Side-chain changes at a nanobody interface with a Paracoccaceae DUF3572 protein

The target was a DUF3572 domain-containing protein from Paracoccaceae: MAPRRDSSLTLSEAETVALQALDYIAGTDDLLHVFVNATGIEAARLPGAAQDPEFLAAVLDFVLMDDAWVLGCAEAAGIVPEAVPRARAALPGGTLPNWT

The starting binder was a nanobody (VHH): EVQLVESGGGLVQAGGSLRLSCVASGITSNLGFMAWYRQPPGNERDWVATIMIRATLYADSVKGRFTVSRDNAKNTLYLQMNSLEPEDTATYYCWDLVNKIWGQGTLVTVSS

Here is the predicted structure of the unmutated complex.
């Protein structure tokens, strides 16, 4: 009974979802390699970059490229799949407001 | 307020081992996304390792020698450092990725 979604994520909540997505990518063997190749970000720089909201946004952009990755990430993190695009919208470069 | 306090640093001979602790206090619910960094004297802070829910990542320079672990019952993050070398000399910090909080640091000195 809440068709209006006033529950956009705070920046902190969105960054947490992005960290959960990074955890999924890093914990899934072949996926980390795909992420590095797709983003050009060296694996050795990943954790340092996790302090940067622009990097966290890139993590979510990557996951959003494939529905299976969105679903896998959401299941692993124990969140609803819709939280992933909501988190992206709340990070730098996101489309605001999100009209879903 | 979240606070992180590192301990366990000290002087150790090359080839030796040390275990650092990082105790979290305050409103932190758990140690889900934590990292270790180090700052050699007169240099910038370098990433050492990150521990998340399912994954743990290590800098190439410490892989195989250092191990991160956590004990959620004690709200404590550990860094086990083996086969220490003089280049490991630094102040070691724990970092909470979610709350963006640094600890105060603990000095490790590795003598040759």
């Amino acid at each position: 009974m809440a068709p209006r979604r006033d529950s956009s994520l705070t920046l902190s909540e969105a960054e947490t979802v992005a960290l959960q997505a990074l955890d999924y990518i890093a914990g899934t063997d072949d996926l980390l390699h795909v992420f590095v190749n797709a983003t050009g970000i060296e694996a050795a720089r990943l954790p340092g970059a996790a302090q940067d909201p622009e990097f966290l946004a890139a993590v979510l952009d990557f996951v959003l490229m494939d529905d299976a990755w969105v679903l896998g990430c959401a299941e692993a993190a124990g969140i609803v799949p819709e939280a992933v695009p909501r988190a992206r919208a709340a990070l730098p470069g996101g489309t605001l407001p999100n009209w879903t | 307020e979240v606070q992180l306090v590192e301990s366990g640093g000290g002087l150790v001979q090359a080839g030796g081992s040390l275990r650092l602790s990082c105790v979290a206090s305050g409103i932190t619910s758990n140690l889900g996304f934590m990292a270790w960094y180090r700052q050699p004297p007169g240099n910038e802070r370098d990433w050492v390792a990150t521990i998340m829910i399912r994954a743990t990542l290590y800098a190439d320079s410490v892989k195989g020698r250092f191990t991160v672990s956590r004990d959620n019952a004690k709200n404590t993050l550990y860094l086990q450092m083996n086969s220490l070398e003089p280049e490991d000399t630094a102040t070691y910090y724990c970092w909470d990725l979610v709350n963006k909080i640094w600890g105060q640091g603990t000095l490790v000195t590795v003598s040759s």

The site lay on target helices, mainly from Ser12 to Gly27 and from Ala44 to Pro53. The binder's second complementarity-determining region (CDR2) sat around target Asp23, CDR1 and CDR3 met Leu19, and framework residues reached Pro47 and Gln51. Numbering is sequential along each chain and follows no antibody scheme. All structures and binding effects described here were computed, not measured. Each mutant was compared with the parent sequence, meaning the best design up to that point, and replaced it only when predicted to be better.

(1) Phe33Ile, in CDR1, was predicted to weaken binding. The phenylalanine had packed against target Leu19 and Gln20, whereas isoleucine reached only Leu19. A new contact between binder Leu31 and target Thr16 apparently did not make up for losing the broad ring.

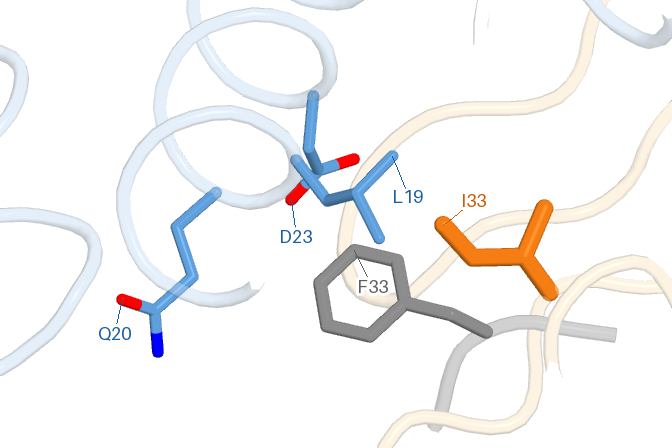
Phe33Ile beside target Leu19, Gln20 and Asp23, with the old side chain gray, the new one orange and target residues blue. These views use one predicted model apiece and draw its polar contacts as dashes; the text follows the consensus of the predictions, so the two can differ.

(2) With Leu57Val, in CDR2, the modelled interface deteriorated. Leucine had rested on target Ala26 and Pro47, but valine only grazed Ala26 and Ala43. One carbon shorter, it probably lacked the reach to cover this nonpolar patch.

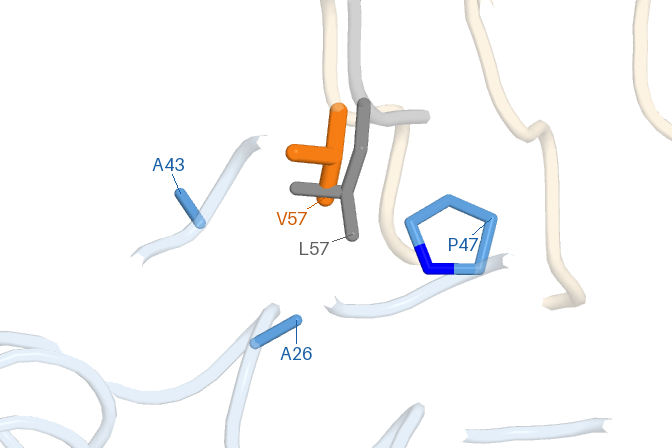
Leu57Val with target Ala26, Ala43 and Pro47.

(3) The CDR2 change Ala55Phe was predicted to be strongly deleterious. Alanine had lain against target Ala26 while its backbone hydrogen-bonded to Asp23. The mutant could not be placed reliably on the target, possibly because a large ring did not fit where the loop approached so closely.

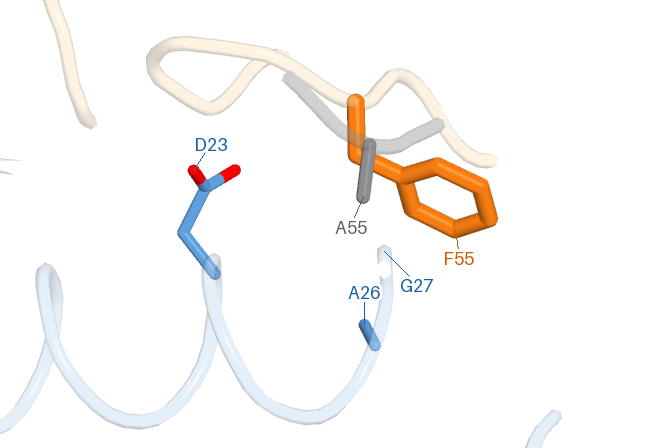
Ala55Phe near target Asp23, Ala26 and Gly27.

(4) Arg54Ile, also in CDR2, was predicted to strengthen binding and was carried forward. Both residues packed on target Asp23 and hydrogen-bonded to it through the backbone, but isoleucine touched Gly27 instead of Ala76. Binder Phe33 also gained contact with Asp23, while binder Met52 lost target Leu22. A compact hydrophobic group may have suited the helix surface left open by glycine better than a long, charged one.

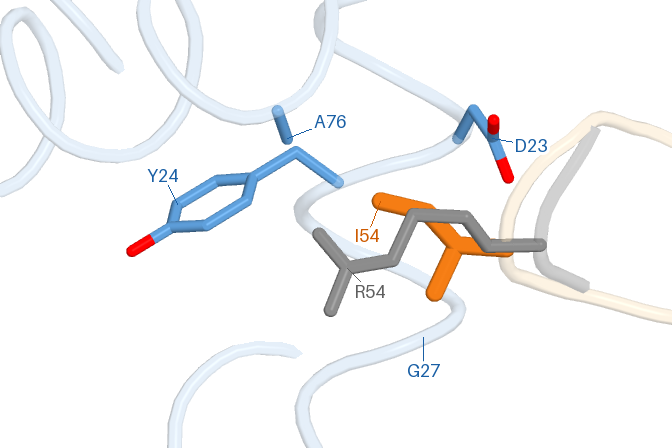
Arg54Ile among target Asp23, Tyr24, Gly27 and Ala76.

(5) Met52Phe, in CDR2, was predicted to be neutral, and methionine stayed. It had touched only target Asp23. Phenylalanine added Leu22, but binder Phe33 lost its own contact with Asp23, so gain and loss may have cancelled.

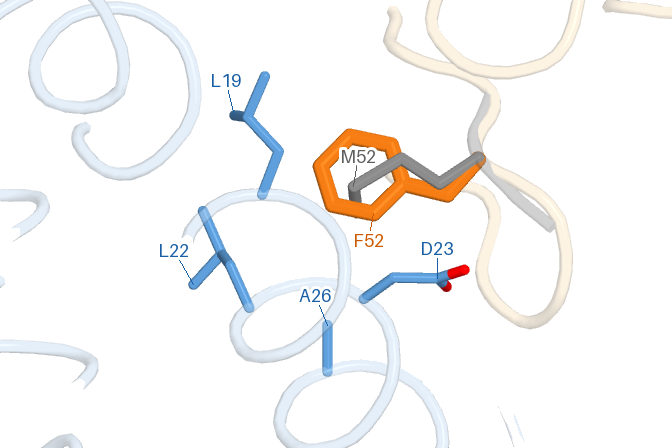
Met52Phe with target Leu19, Leu22, Asp23 and Ala26.

(6) The neighbouring change Ile53His left predicted binding about the same and was not kept. Both residues hydrogen-bonded to target Asp23 through the main chain, which probably explained why such different side chains were tolerated.

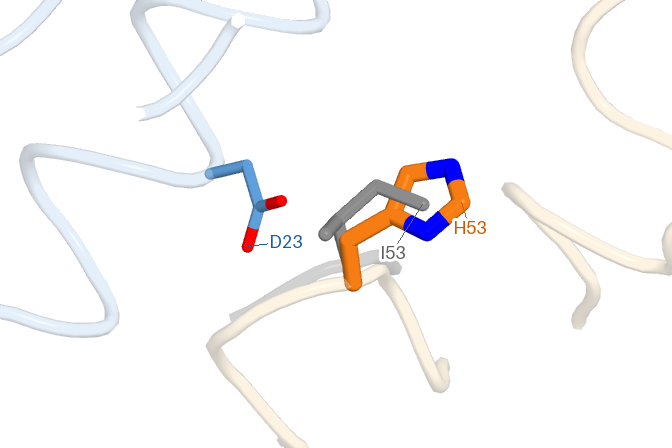
Ile53His beside target Asp23.

(7) Ile54Leu was predicted to be neutral, leaving the parent sequence in place. Leucine preserved the backbone hydrogen bond and packing with target Asp23 and touched Tyr24 instead of Gly27. Either aliphatic shape seemed adequate for this surface.

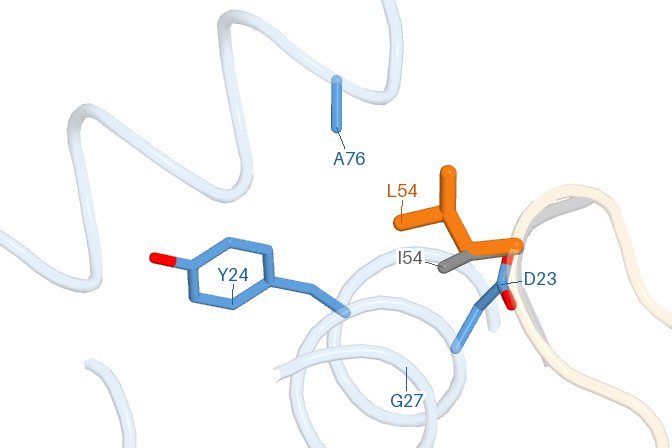
Ile54Leu among target Asp23, Tyr24, Gly27 and Ala76.

(8) Ile53Gly was predicted to diminish binding sharply. Isoleucine had made a backbone hydrogen bond to target Asp23, and the mutant gave no dependable bound arrangement. Glycine can form the same bond, but its flexibility may have loosened the loop conformation that presented it.

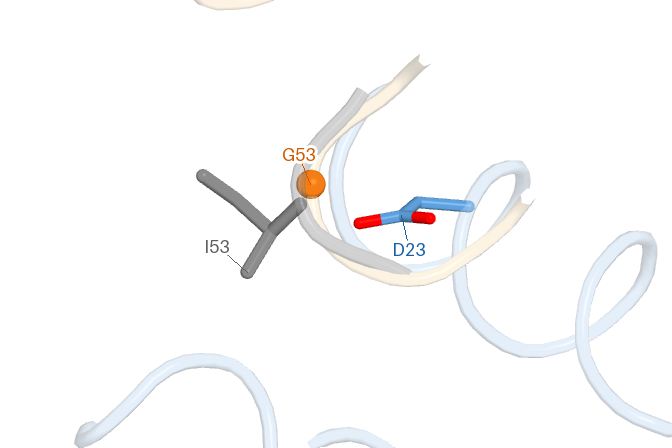
Ile53Gly next to target Asp23.

(9) With Leu97Tyr, in CDR3, the modelled interface improved greatly, and this mutant became the parent sequence. Leucine had contacted target Leu19 alone. Tyrosine kept that contact, extended to Pro47, Ala50 and Gln51, and hydrogen-bonded to the backbone of Pro47. The gain plausibly came from a ring that bridged both parts of the site and a hydroxyl that anchored it.

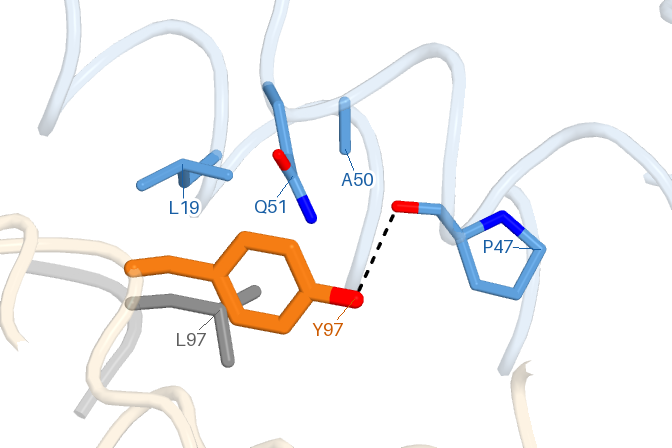
Leu97Tyr with target Leu19, Pro47, Ala50 and Gln51.

(10) Leu57Phe made no appreciable difference to predicted binding and was set aside. In this parent sequence leucine touched only target Pro47. Phenylalanine added Ala26, and binder Met52 regained target Leu22, but the contacts did not explain why this extra packing brought no benefit.

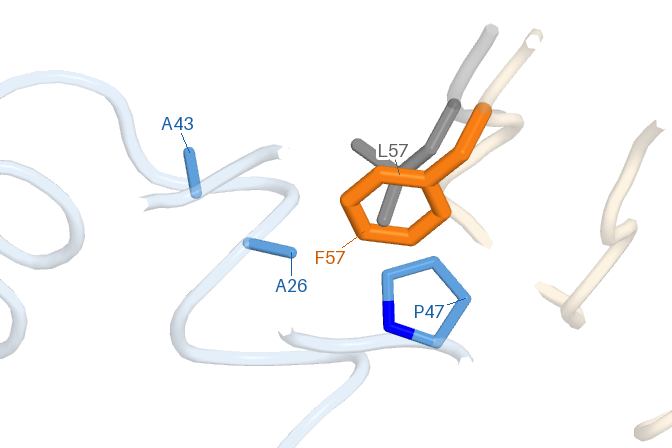
Leu57Phe near target Ala26, Ala43 and Pro47.

(11) Ile53Tyr in CDR2 and Trp95Tyr in CDR3 were together predicted to boost binding, and both were adopted. Position 53 retained its backbone hydrogen bond to target Asp23, and position 95 still packed against target Gln51. These unchanged contacts offered no explanation, and neither change could be credited alone.

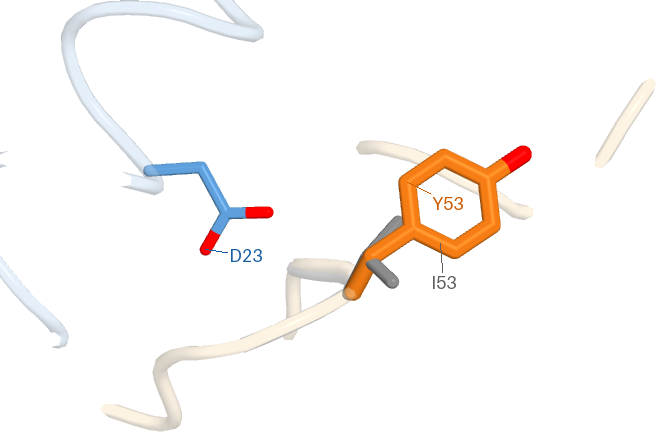
Ile53Tyr beside target Asp23.

(12) Phe33Asp was predicted to be severely deleterious. A ring that had covered target Leu19, Gln20 and Asp23 gave way to a carboxylate close to that of Asp23. Charge repulsion probably compounded the loss of packing.

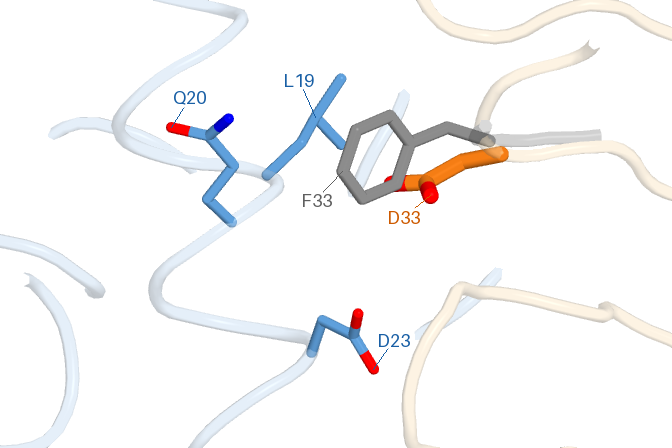
Phe33Asp with target Leu19, Gln20 and Asp23.

(13) Combining Tyr53Phe with Tyr97Lys was predicted to weaken binding greatly. The mutant's position on the target was too uncertain for contacts to be assigned. Phenylalanine could in principle keep the backbone bond to target Asp23, whereas lysine lacked the ring that had spanned Leu19 and Pro47. Tyr97Lys was thus the likelier cause, although it was not tested alone.

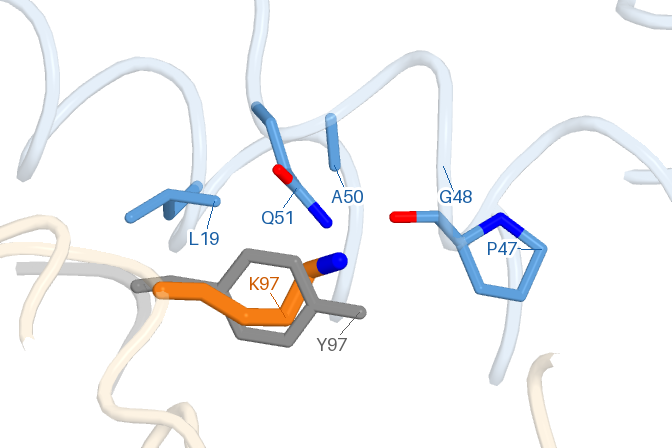
Tyr97Lys, overlaid on the parent sequence's pose, with target Leu19, Pro47, Gly48, Ala50 and Gln51.

(14) The modelled interface deteriorated markedly with Tyr97Trp. Tryptophan still packed on target Leu19, Pro47 and Ala50 and added Leu22, but lost Gln51 and the hydrogen bond to the Pro47 backbone. Aromatic bulk was apparently no substitute for tyrosine's shape and well-placed hydroxyl.

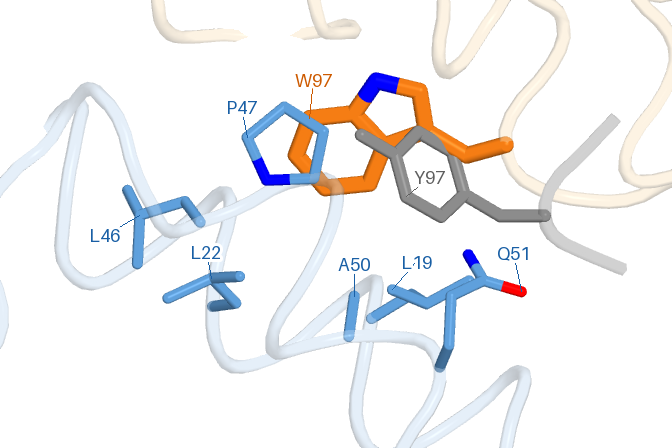
Tyr97Trp among target Leu19, Leu22, Leu46, Pro47, Ala50 and Gln51.

(15) The reversion Ile54Arg was predicted to diminish binding greatly. By now isoleucine packed against target Asp23, Tyr24 and Gly27, whereas arginine kept only the packing and backbone bond with Asp23. This supported the inference that the helix surface preferred an aliphatic partner.

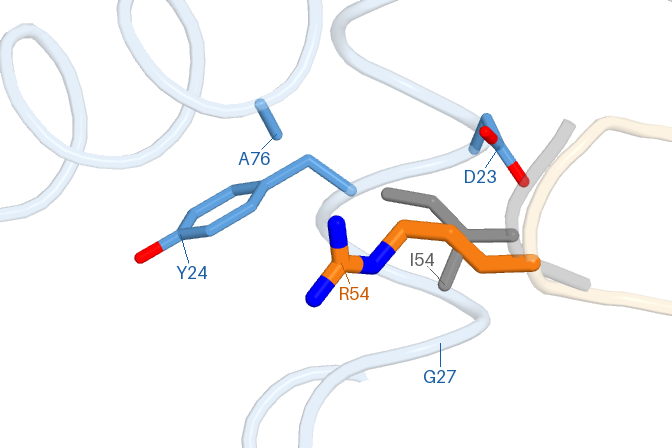
Ile54Arg with target Asp23, Tyr24, Gly27 and Ala76.

(16) Met52His was predicted to be highly deleterious. Methionine had packed against target Asp23, and no trustworthy complex emerged with histidine. Since phenylalanine had been tolerated in an earlier parent sequence, polarity seemed a likelier problem than ring size.

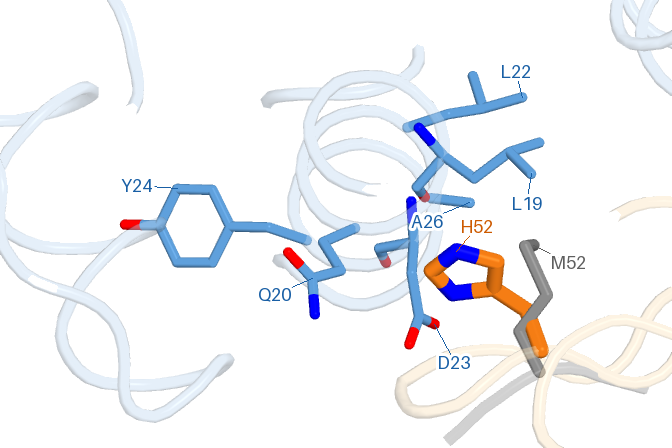
Met52His, overlaid on the parent sequence's pose, near target Leu19, Leu22, Asp23 and Ala26.

(17) When Phe33Tyr was paired with the CDR3 change Lys100Phe, the modelled interface deteriorated severely. Tyr33 preserved the contacts with target Leu19, Gln20 and Asp23, while Phe100 merely packed against target Glu15, with which lysine had formed a salt bridge. Losing that charge pair was a plausible cause, but a cost from the new hydroxyl at position 33 could not be excluded.

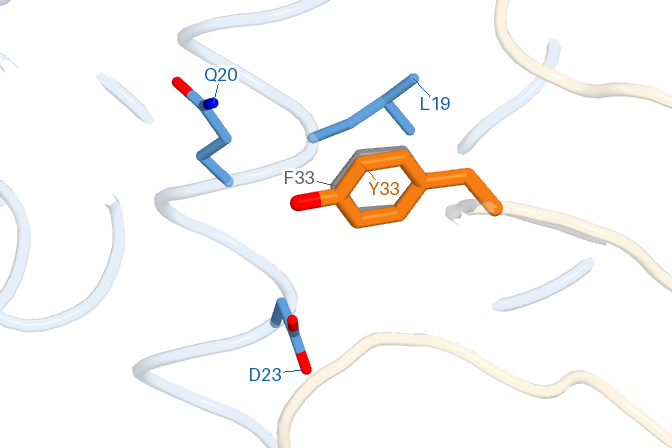
Phe33Tyr beside target Leu19, Gln20 and Asp23.

(18) The double reversion Tyr53Ile and Ile54Arg was predicted to weaken binding. Position 53 lost its backbone bond and only brushed target Asp23. Arg54 stayed bonded to Asp23 but traded Tyr24 and Gly27 for Ala76. Binder Phe33 also lost Asp23, while binder Met52 gained target Leu22. The penalty was smaller than for Ile54Arg alone, suggesting that the two neighbours did not act independently.

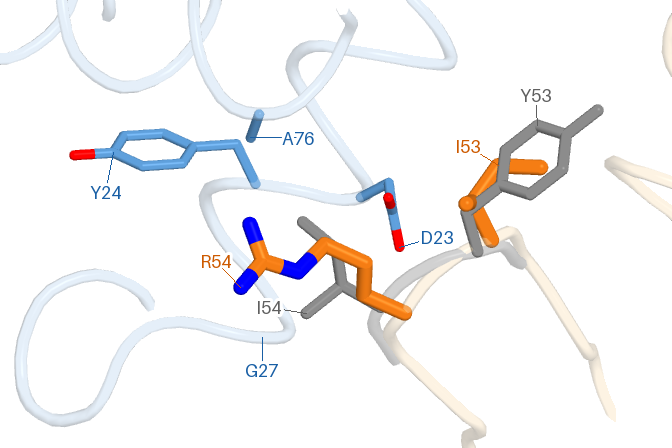
Tyr53Ile and Ile54Arg with target Asp23, Tyr24, Gly27 and Ala76.

(19) Tyr97Arg was predicted to be strongly deleterious. No reliable binding geometry was found, so its contacts were unknown. A flexible, charged side chain was probably a poor replacement for a ring lodged among the nonpolar target residues Leu19, Pro47 and Ala50.

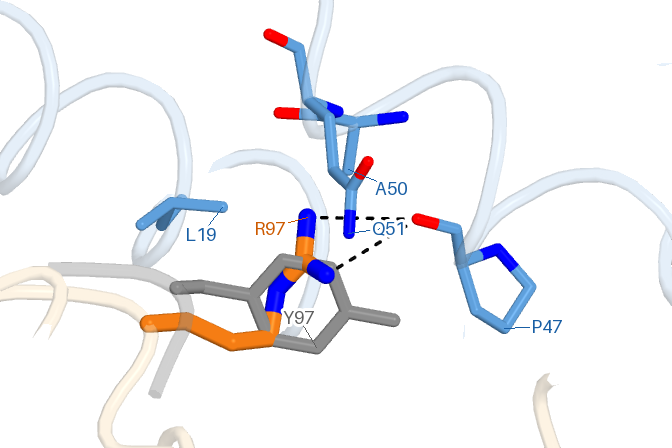
Tyr97Arg, overlaid on the parent sequence's pose, with target Leu19, Pro47, Ala50 and Gln51.

The best design overall was mutant 11, which carried Ile53Tyr, Arg54Ile, Trp95Tyr and Leu97Tyr. Its interface was modelled with confidence, and its predicted binding was far stronger than that of the starting nanobody.

Its sequence was: EVQLVESGGGLVQAGGSLRLSCVASGITSNLGFMAWYRQPPGNERDWVATIMYIATLYADSVKGRFTVSRDNAKNTLYLQMNSLEPEDTATYYCYDYVNKIWGQGTLVTVSS

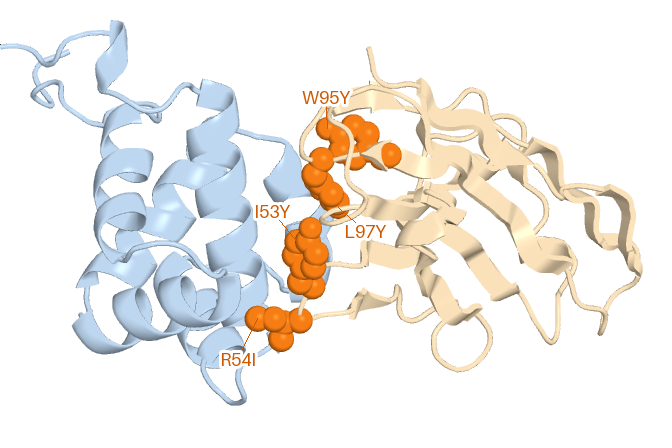
The final complex, with the target pale blue, the binder pale orange and side chains that differ from the start as orange spheres.

Taken together, the predictions favored a binder with two anchors. One was tyrosine at position 97, spanning target Leu19, Pro47, Ala50 and Gln51 and hydrogen-bonding to the Pro47 backbone. The other was the backbone of binder residues 53 to 55, bonded to target Asp23, with a residue other than glycine at 53, isoleucine or leucine at 54 and the small alanine at 55. Around these, they favored phenylalanine at 33, methionine or phenylalanine at 52, and leucine or phenylalanine at 57. Tyrosines at 53 and 95 were supported as a pair, and the salt bridge from Lys100 to target Glu15 appeared worth keeping, although its effect was never isolated. Framework Tyr37 and Trp47 contacted target Gln51 and Pro47, respectively, but were not varied. The predictions argued against isoleucine or a negative charge at binder position 33, histidine at 52, glycine at 53, arginine at 54, a bulky ring at 55, the shorter valine at 57, and tryptophan or a positive charge at 97.